# Pairing with an exposed strand: a minibinder on the lipoyl-binding domain of glycine cleavage system H protein

How does a small protein hold on to a surface that is part open strand, part greasy patch and part charge? The target is the lipoyl-binding domain of glycine cleavage system H protein from *Thiobacillus denitrificans*. At this site a strand offers its backbone for pairing, hydrophobic and aromatic side chains sit close by, and polar or charged groups lie around them. A binder has to satisfy all three at once.

Target sequence: SVTVGITHHAQDLLGDMVFIENPAVGRTLAKGEECAVVESVKAASDVYAPVAGEVIAANGEVESSPESVNQDAYTAWLFKIK

Starting binder, 65 residues: GSSYRPNKAKVMKINGKYYLFAFRIDENGDESFFVSPPPKTEEELEEVIEDFKKNGFEVEKYIEQ

Predicted complex (target, then binder):
């Protein structure tokens, strides 16, 4: 599987996270398709699928607590593709 | 101790749009991709690259027009 998140730079640039919308589990994504949205107090940004595949997991923990992305972006994964 | 972690970052241009992402492979071979918003300026692009380096990613440039 492939785990998808945002970079440390992305969370730093965006600021305090307030909302994360992941793709639905079971959705088939094309490479480069906009599939998730991350929103901070300053801006919203789309997250593109880095590879084509099926969404097999969405991280409910970061959806409930978006600030975890700001705490450690490289641990606070968003969704997984197979 | 230090563990083996091939931390890489790529700067790509596809269809006139920049894609910046970092990736790593863990000990089990599972891949992680971390994406950044496209930079709006060359100054912002340089800031993203420097931030990747600060976070221990080896930056590889691949620009395809």
């Amino acid at each position: 599987s492939v785990t998808v998140g945002i970079t440390h730079h992305a969370q730093d640039l965006l600021g305090d996270m307030v909302f994360i919308e992941n793709p639905a589990v079971g959705r088939t994504l094309a490479k480069g398709e906009e599939c998730a949205v991350v929103e901070s107090v300053k801006a919203a940004s789309d997250v593109y699928a880095p590879v084509a595949g099926e969404v097999i997991a969405a991280n409910g923990e970061v959806e409930s607590s978006p600030e975890s992305v700001n705490q450690d972006a490289y641990t606070a994964w968003l969704f997984k593709i197979k | 101790g230090s563990s083996y972690r091939p931390n890489k970052a790529k700067v790509m241009k596809i269809n006139g749009k920049y894609y910046l992402f970092a990736f790593r492979i863990d000990e089990n071979g599972d891949e992680s991709f971390f994406v950044s918003p496209p930079p709006k300026t060359e100054e912002e692009l340089e800031e993203v690259i420097e931030d990747f380096k600060k976070n221990g990613f080896e930056v590889e440039k691949y620009i395809e027009q």

In the starting model, the binder's strand 3 pairs with the target's first strand: E31, F33 and V35 share backbone hydrogen bonds with the target's T3, G5 and T7. The binder's F34 lies against the target's G5, I6, T7 and Y74, while its helix reaches the target's T7, H9 and Y74. Every structure and every binding verdict below is a computer prediction, not a laboratory result.

Each step mutates the incumbent, the best design so far, and a mutation is kept only if the prediction improves.

## The loop after strand 3

What if S36, in the binder loop just after strand 3, becomes aspartate (S36D)? Predicted binding is improved, and S36D joins the incumbent. S36 has one hydrogen bond, to the target's T7. D36 keeps it and adds hydrogen bonds to the target's H9 and the backbone of A10. Elsewhere, the binder's R5 gains a salt bridge with the target's D72, while R24 loses its bond to the backbone of Y74. An acid probably suits this polar corner, where a histidine can carry positive charge.

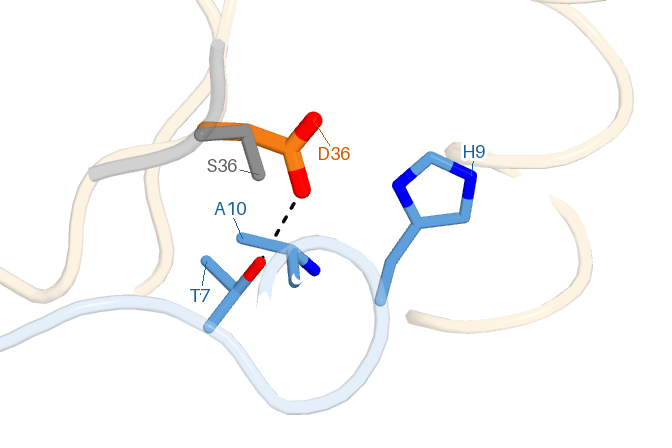
S36D beside the target's T7, H9 and A10, with the old side chain gray, the new one orange and the target's residues blue. Here and below, any dashes link polar atoms that lie close in one sampled model; the text goes by what most predictions agree on, which may be fewer bonds.

## Strand 2 and the helix

Is there room for a larger side chain at A22, in the binder's strand 2 (A22L)? The mutation is predicted to be tolerated but brings no gain, so the incumbent stays. A22 touches the target's Y74; L22 touches both T7 and Y74. Meanwhile the binder's F57 loses its own contact with Y74. The extra bulk may simply replace one hydrophobic contact with another.

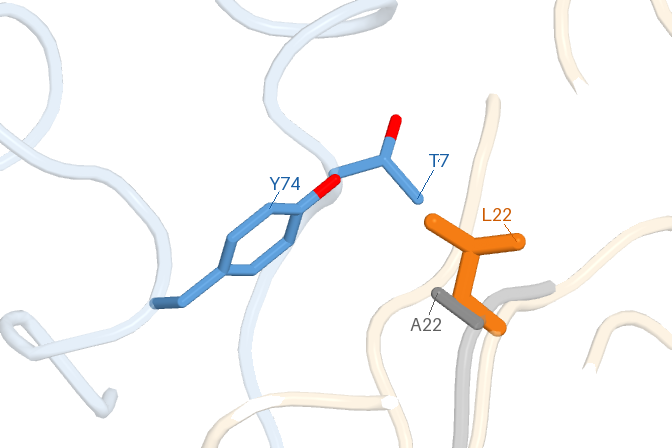
A22L beside the target's T7 and Y74.

What does a hydroxyl do on the helix, where F52 becomes tyrosine (F52Y)? Predicted binding is unchanged, and the incumbent stands. F52 rests against the target's T7, which Y52 only grazes. The binder's V35 and D36 pick up contacts with V47 and T7, while A22, D51 and F57 lose theirs with Y74 or H9. Tyrosine keeps the aromatic ring, which may be why the change costs so little.

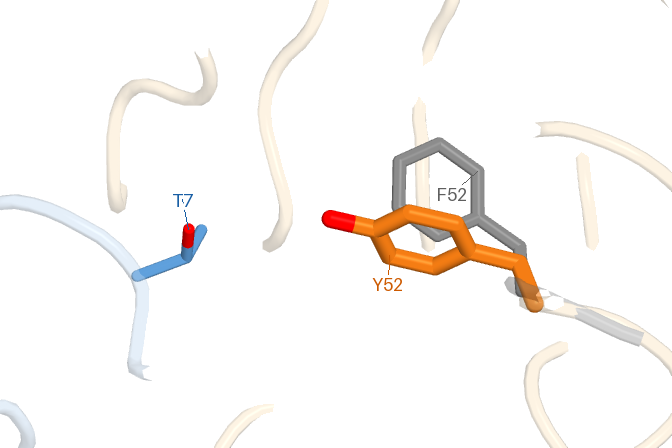
F52Y near the target's T7, with the old binder laid onto the new pose.

## The loop and strand 2 again

Can threonine stand in for the aspartate at position 36 (D36T)? It ranks worse, and the incumbent keeps D36. The aspartate's hydrogen bonds to the target's T7, H9 and the backbone of A10 all go, leaving T36 with only slight contact with those residues. The binder's R5 also loses its salt bridge with D72. Threonine is polar but uncharged, which is plausibly not enough here.

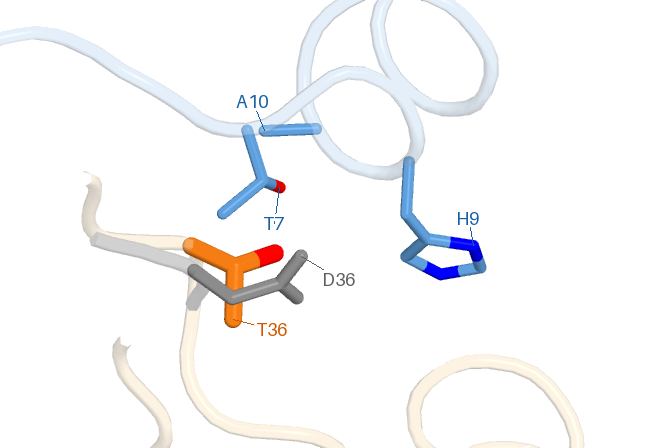
D36T beside the target's T7, H9 and A10.

And what if A22 loses its side chain altogether (A22G)? This design is expected to bind about as well as the incumbent, which therefore stays. The contact with the target's Y74 disappears, and G22 makes only a light one with T7. The binder's L20 gains a backbone hydrogen bond to Y48, and F21 reaches Y48 and P50, but R5 loses D72 and Y4 loses T3. These gains and losses seem to offset each other.

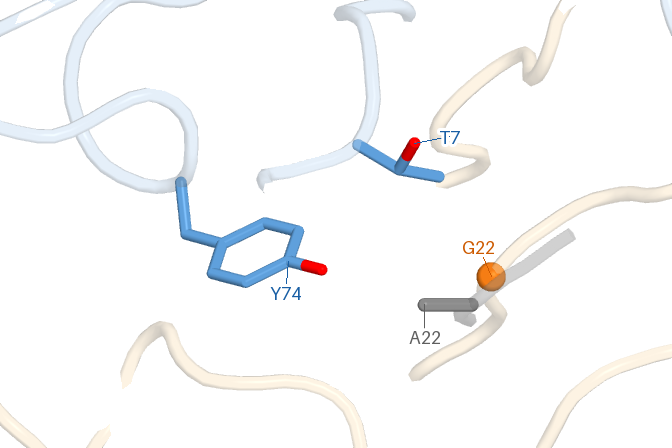
A22G beside the target's T7 and Y74.

## The N-terminal tail and the helix

Does proline fit at S2, near the start of the binder's tail (S2P)? It is predicted to strengthen binding, and the incumbent now carries S2P as well as S36D. S2 has no lasting contact with the target, and P2 does little more than brush Y74 and T75. The larger changes are nearby and beyond: the binder's Y4 now pairs backbone to backbone with Y74, and L20 bonds through its backbone to Y48, though R5 loses D72. Any benefit probably comes through the rest of the binder, but the contacts don't show how.

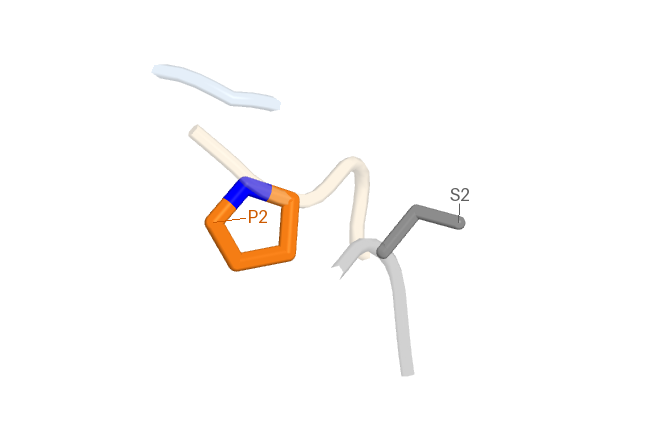
S2P in the binder's tail, with no target residue close enough to be drawn.

How does the helix take two mutations at once, V48D/F52M? The pair is predicted to weaken binding, and neither mutation is kept. V48 sits against the target's H9 and F52 against T7; D48 and M52 hold neither. The binder's V35 also loses Y48, and D36 loses its packing against H9. Swapping a hydrophobic side chain for a charged one and an aromatic one for a flexible one may both hurt, but this step cannot separate them.

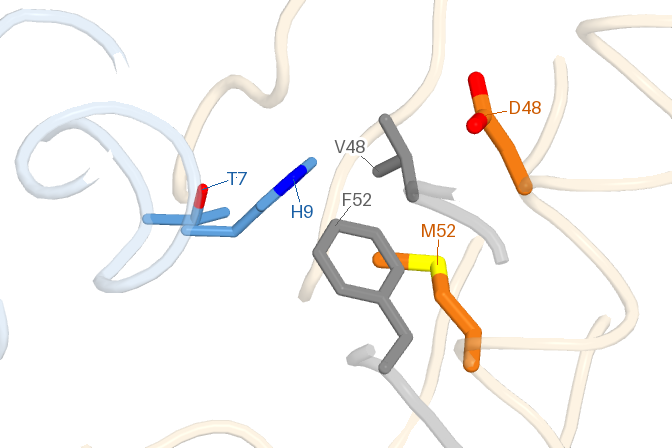
V48D and F52M on the binder's helix, with the target's T7 and H9.

## The loop and the paired strands

Could a long hydrophobic side chain replace the acid at position 36 (D36M)? It is predicted to be severely damaging, and D36 stays. M36 still lies against the target's T7 and H9, but the hydrogen bonds to T7, H9 and the backbone of A10 are gone. Far along the interface, the binder's Y4 also loses its contacts with T3, Y74 and W77. Contact alone seems not to make up for lost polar bonds.

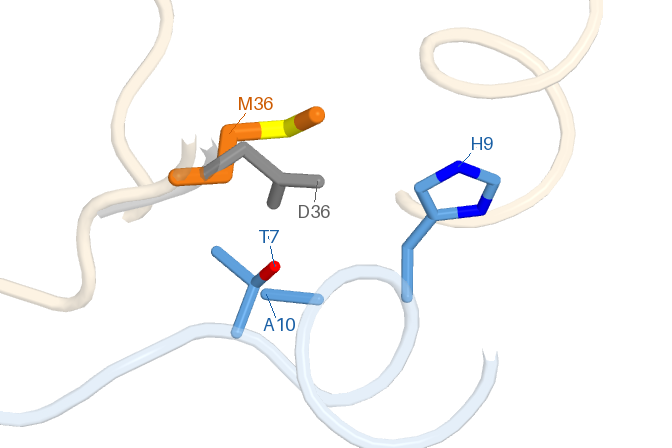
D36M beside the target's T7, H9 and A10.

Does L20, in strand 2, tolerate methionine (L20M)? The mutant ranks worse, and the incumbent is unchanged. Position 20 keeps its backbone hydrogen bond to the target's Y48 either way. The binder's F52 gains contact with H9, while D36 loses A10 and D51 loses H9. These small shifts don't really explain the result.

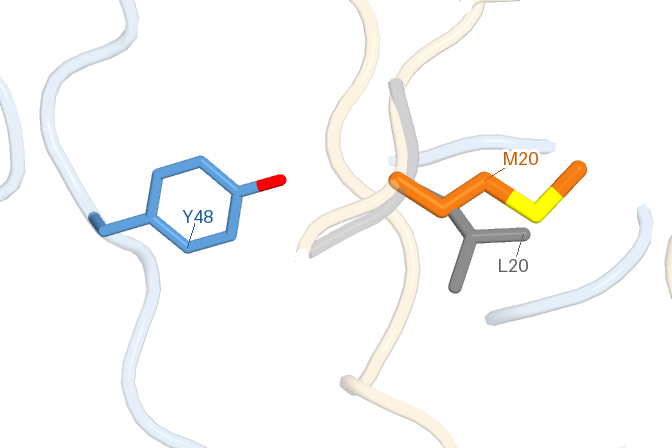
L20M beside the target's Y48.

What follows when F34, on strand 3, becomes threonine (F34T)? The design is expected to be a far weaker binder, and F34 remains. The phenylalanine touches the target's G5, I6, T7 and Y74. With T34, the prediction never settles on a reliable placement, so there are no new contacts to compare. The small, polar side chain probably cannot fill the space of an aromatic ring.

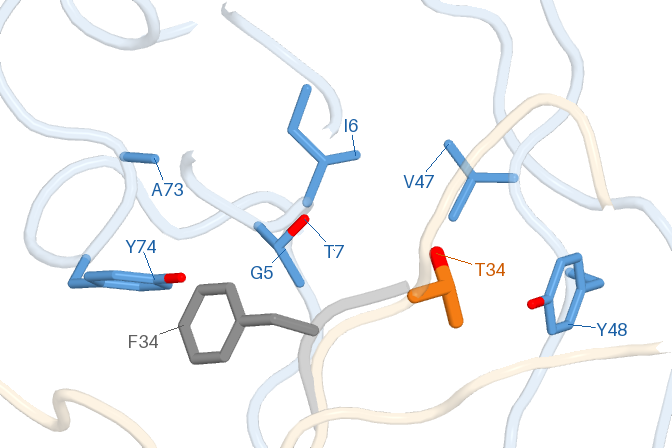
F34T with the target's G5, I6, T7, V47, Y48, A73 and Y74.

Is an aromatic ring needed at F21, on strand 2, or will leucine serve (F21L)? Predicted binding is reduced, and F21 stays. The phenylalanine only skims the target's Y48, whereas L21 settles against P50, and the binder's M12 gains K31. On contacts alone this looks like a fair trade, so they don't account for the drop; the lost aromatic ring may matter.

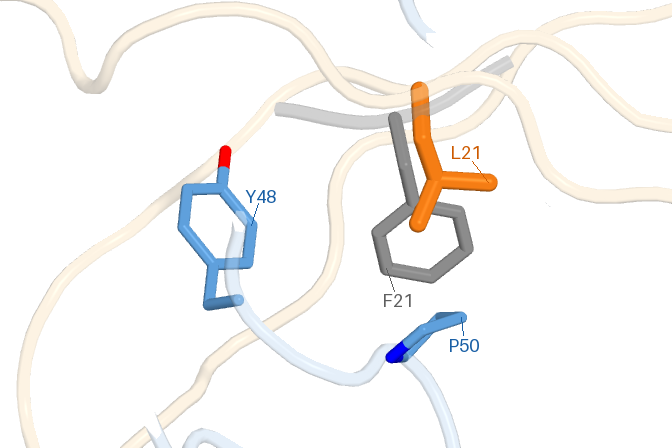
F21L beside the target's Y48 and P50.

## The N-terminal tail

What if the tail changes twice, with arginine at G1 and tryptophan at Y4 (G1R/Y4W)? The double mutant ranks far worse, and both are dropped. G1 has only a slight contact with the target's T75, and R1 has none that lasts. W4 still meets T3 and W77 and adds T75, but loses Y4's hydrogen bond to K80 and its backbone pairing with Y74. The missing hydroxyl is a likely factor, though the two mutations are not tested apart.

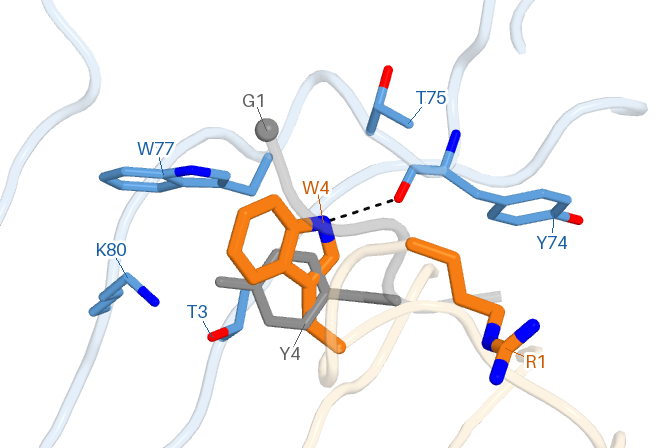
G1R and Y4W with the target's T3, Y74, T75, W77 and K80.

Does asparagine suit S3, next to that tyrosine (S3N)? It is predicted to weaken binding, and S3 stays for now. The serine's faint contacts with the target's Y74 and T75 vanish. The binder's R5 regains its salt bridge with D72, but Y4 loses its backbone pairing with Y74 and D36 loses A10. The salt bridge evidently does not guarantee a better prediction.

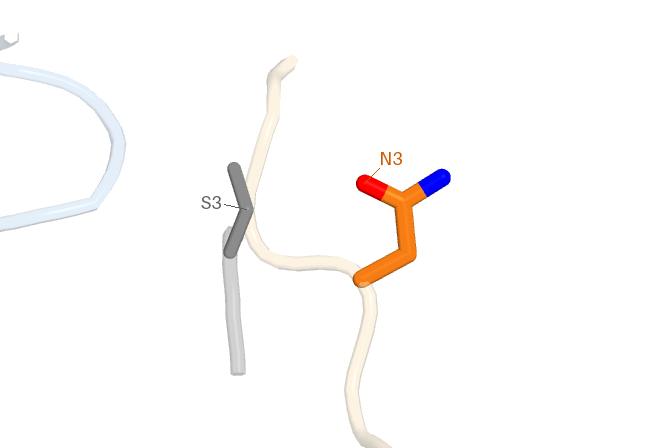
S3N in the binder's tail, with the old binder laid onto the new pose and no target residue close enough to be drawn.

## The loop and strand 3

Next to D36, what does leucine do in place of P37 (P37L)? It is predicted to be advantageous, and the incumbent now holds S2P, S36D and P37L. P37 touches the target's A10 and L14; L37 touches I6, A10 and S45. The binder's I14, F21 and V35 gain G32, P50 and I6, although the backbone bonds of Y4 to Y74 and of L20 to Y48 are lost. Leucine's larger hydrophobic side chain probably fits this greasy part of the surface better.

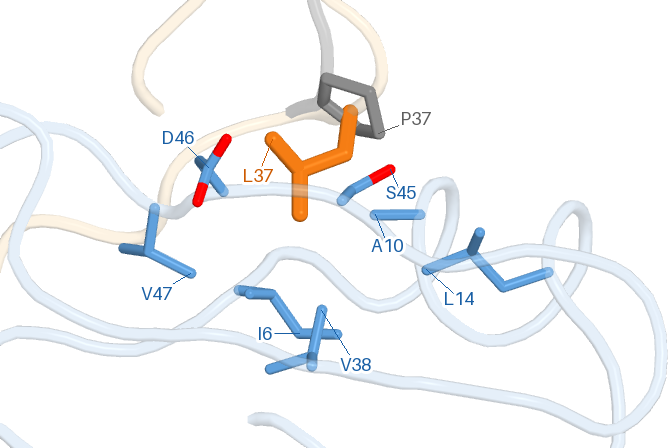
P37L with the target's I6, A10, L14, V38, S45, D46 and V47.

Can strand 3 do without two side chains, in S32G/F34G? The pair is predicted to weaken binding, and the incumbent stays. Position 32 has the same slight contact with the target's T3 before and after. Position 34 loses Y74 and keeps only a trace of contact with G5, I6 and T7. The loss of the ring is the likelier cause, in keeping with F34T, but the mutations come together.

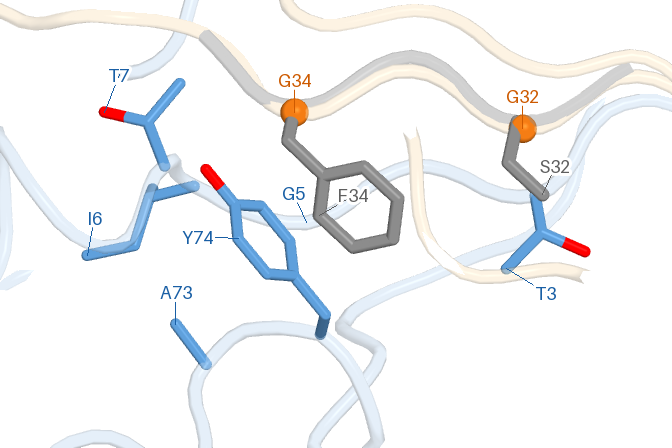
S32G and F34G with the target's T3, G5, I6, T7, A73 and Y74.

## The tail, strand 2 and the helix

How does S3N fare when joined by valine at Y19, on strand 2 (S3N/Y19V)? This time predicted binding is improved, and both mutations enter the incumbent. Position 3 has no lasting contact with the target in either form, and V19 still rests against Y48, as Y19 does. The binder's L37 now reaches Y48 too, F33 gains V51, and R5 regains D72. The smaller valine may leave room for L37. S3N ranks worse alone, but in an earlier incumbent, so the credit cannot be divided.

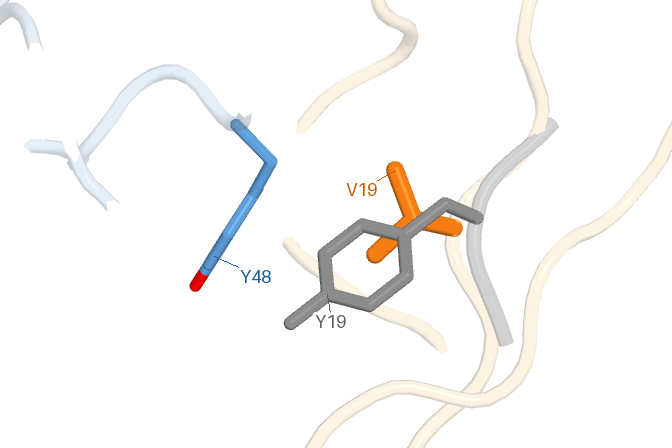
Y19V beside the target's Y48.

Will leucine do at F52, on the helix (F52L)? It ranks worse, and F52 is kept. The phenylalanine lies against the target's T7 and H9, and L52 holds neither. The binder's Y4 also loses T3, W77 and K80. Tyrosine is tolerated here and leucine is not, which suggests that the aromatic ring matters.

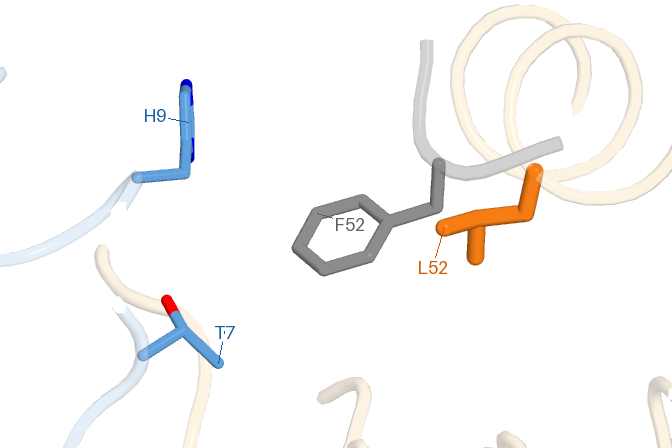
F52L beside the target's T7 and H9.

## The whole interface

The best design carries S2P, S3N, Y19V, S36D and P37L, and is predicted to bind far better than the starting one.

Best binder sequence: GPNYRPNKAKVMKINGKYVLFAFRIDENGDESFFVDLPPKTEEELEEVIEDFKKNGFEVEKYIEQ

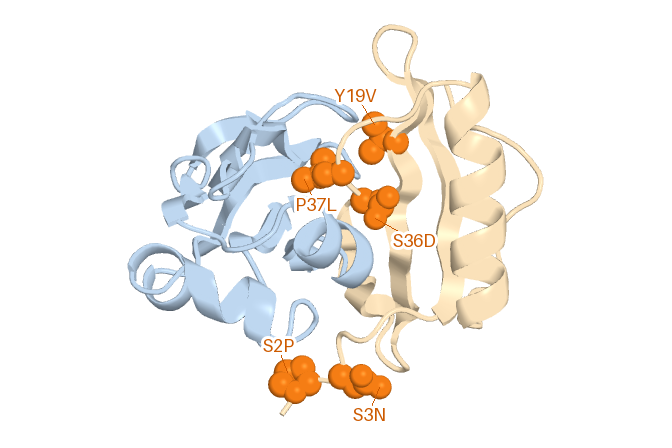
The whole complex, target pale blue and binder pale orange, with the side chains that differ from the start as orange spheres.

## What this target wants from a binder

The predictions favor a strand that pairs with the target's S1, T3, G5 and T7, as the binder's E31, F33 and V35 do. From that strand, position 34 should send a large aromatic side chain onto G5, I6, T7 and Y74; threonine and, in a double mutant, glycine both rank worse.

Position 36 calls for an acid that hydrogen-bonds to the target's T7, H9 and the backbone of A10. Serine, threonine and methionine all rank below it. Beside it, position 37 favors leucine over proline, against I6 and Y48.

On the helix, position 52 favors an aromatic side chain near T7 and H9. On strand 2, phenylalanine is preferred to leucine at 21 and leucine to methionine at 20, for reasons the contacts leave open, while position 22 accepts glycine, alanine or leucine. Valine at 19 looks useful against Y48, but is tested only with S3N.

In the tail, proline at 2 is favored, and Y4 is best left alone, since its hydrogen bond to K80 disappears in the poorly ranked double mutant. Above all, the predictions advise against giving up the acid at 36 or the aromatic ring at 34.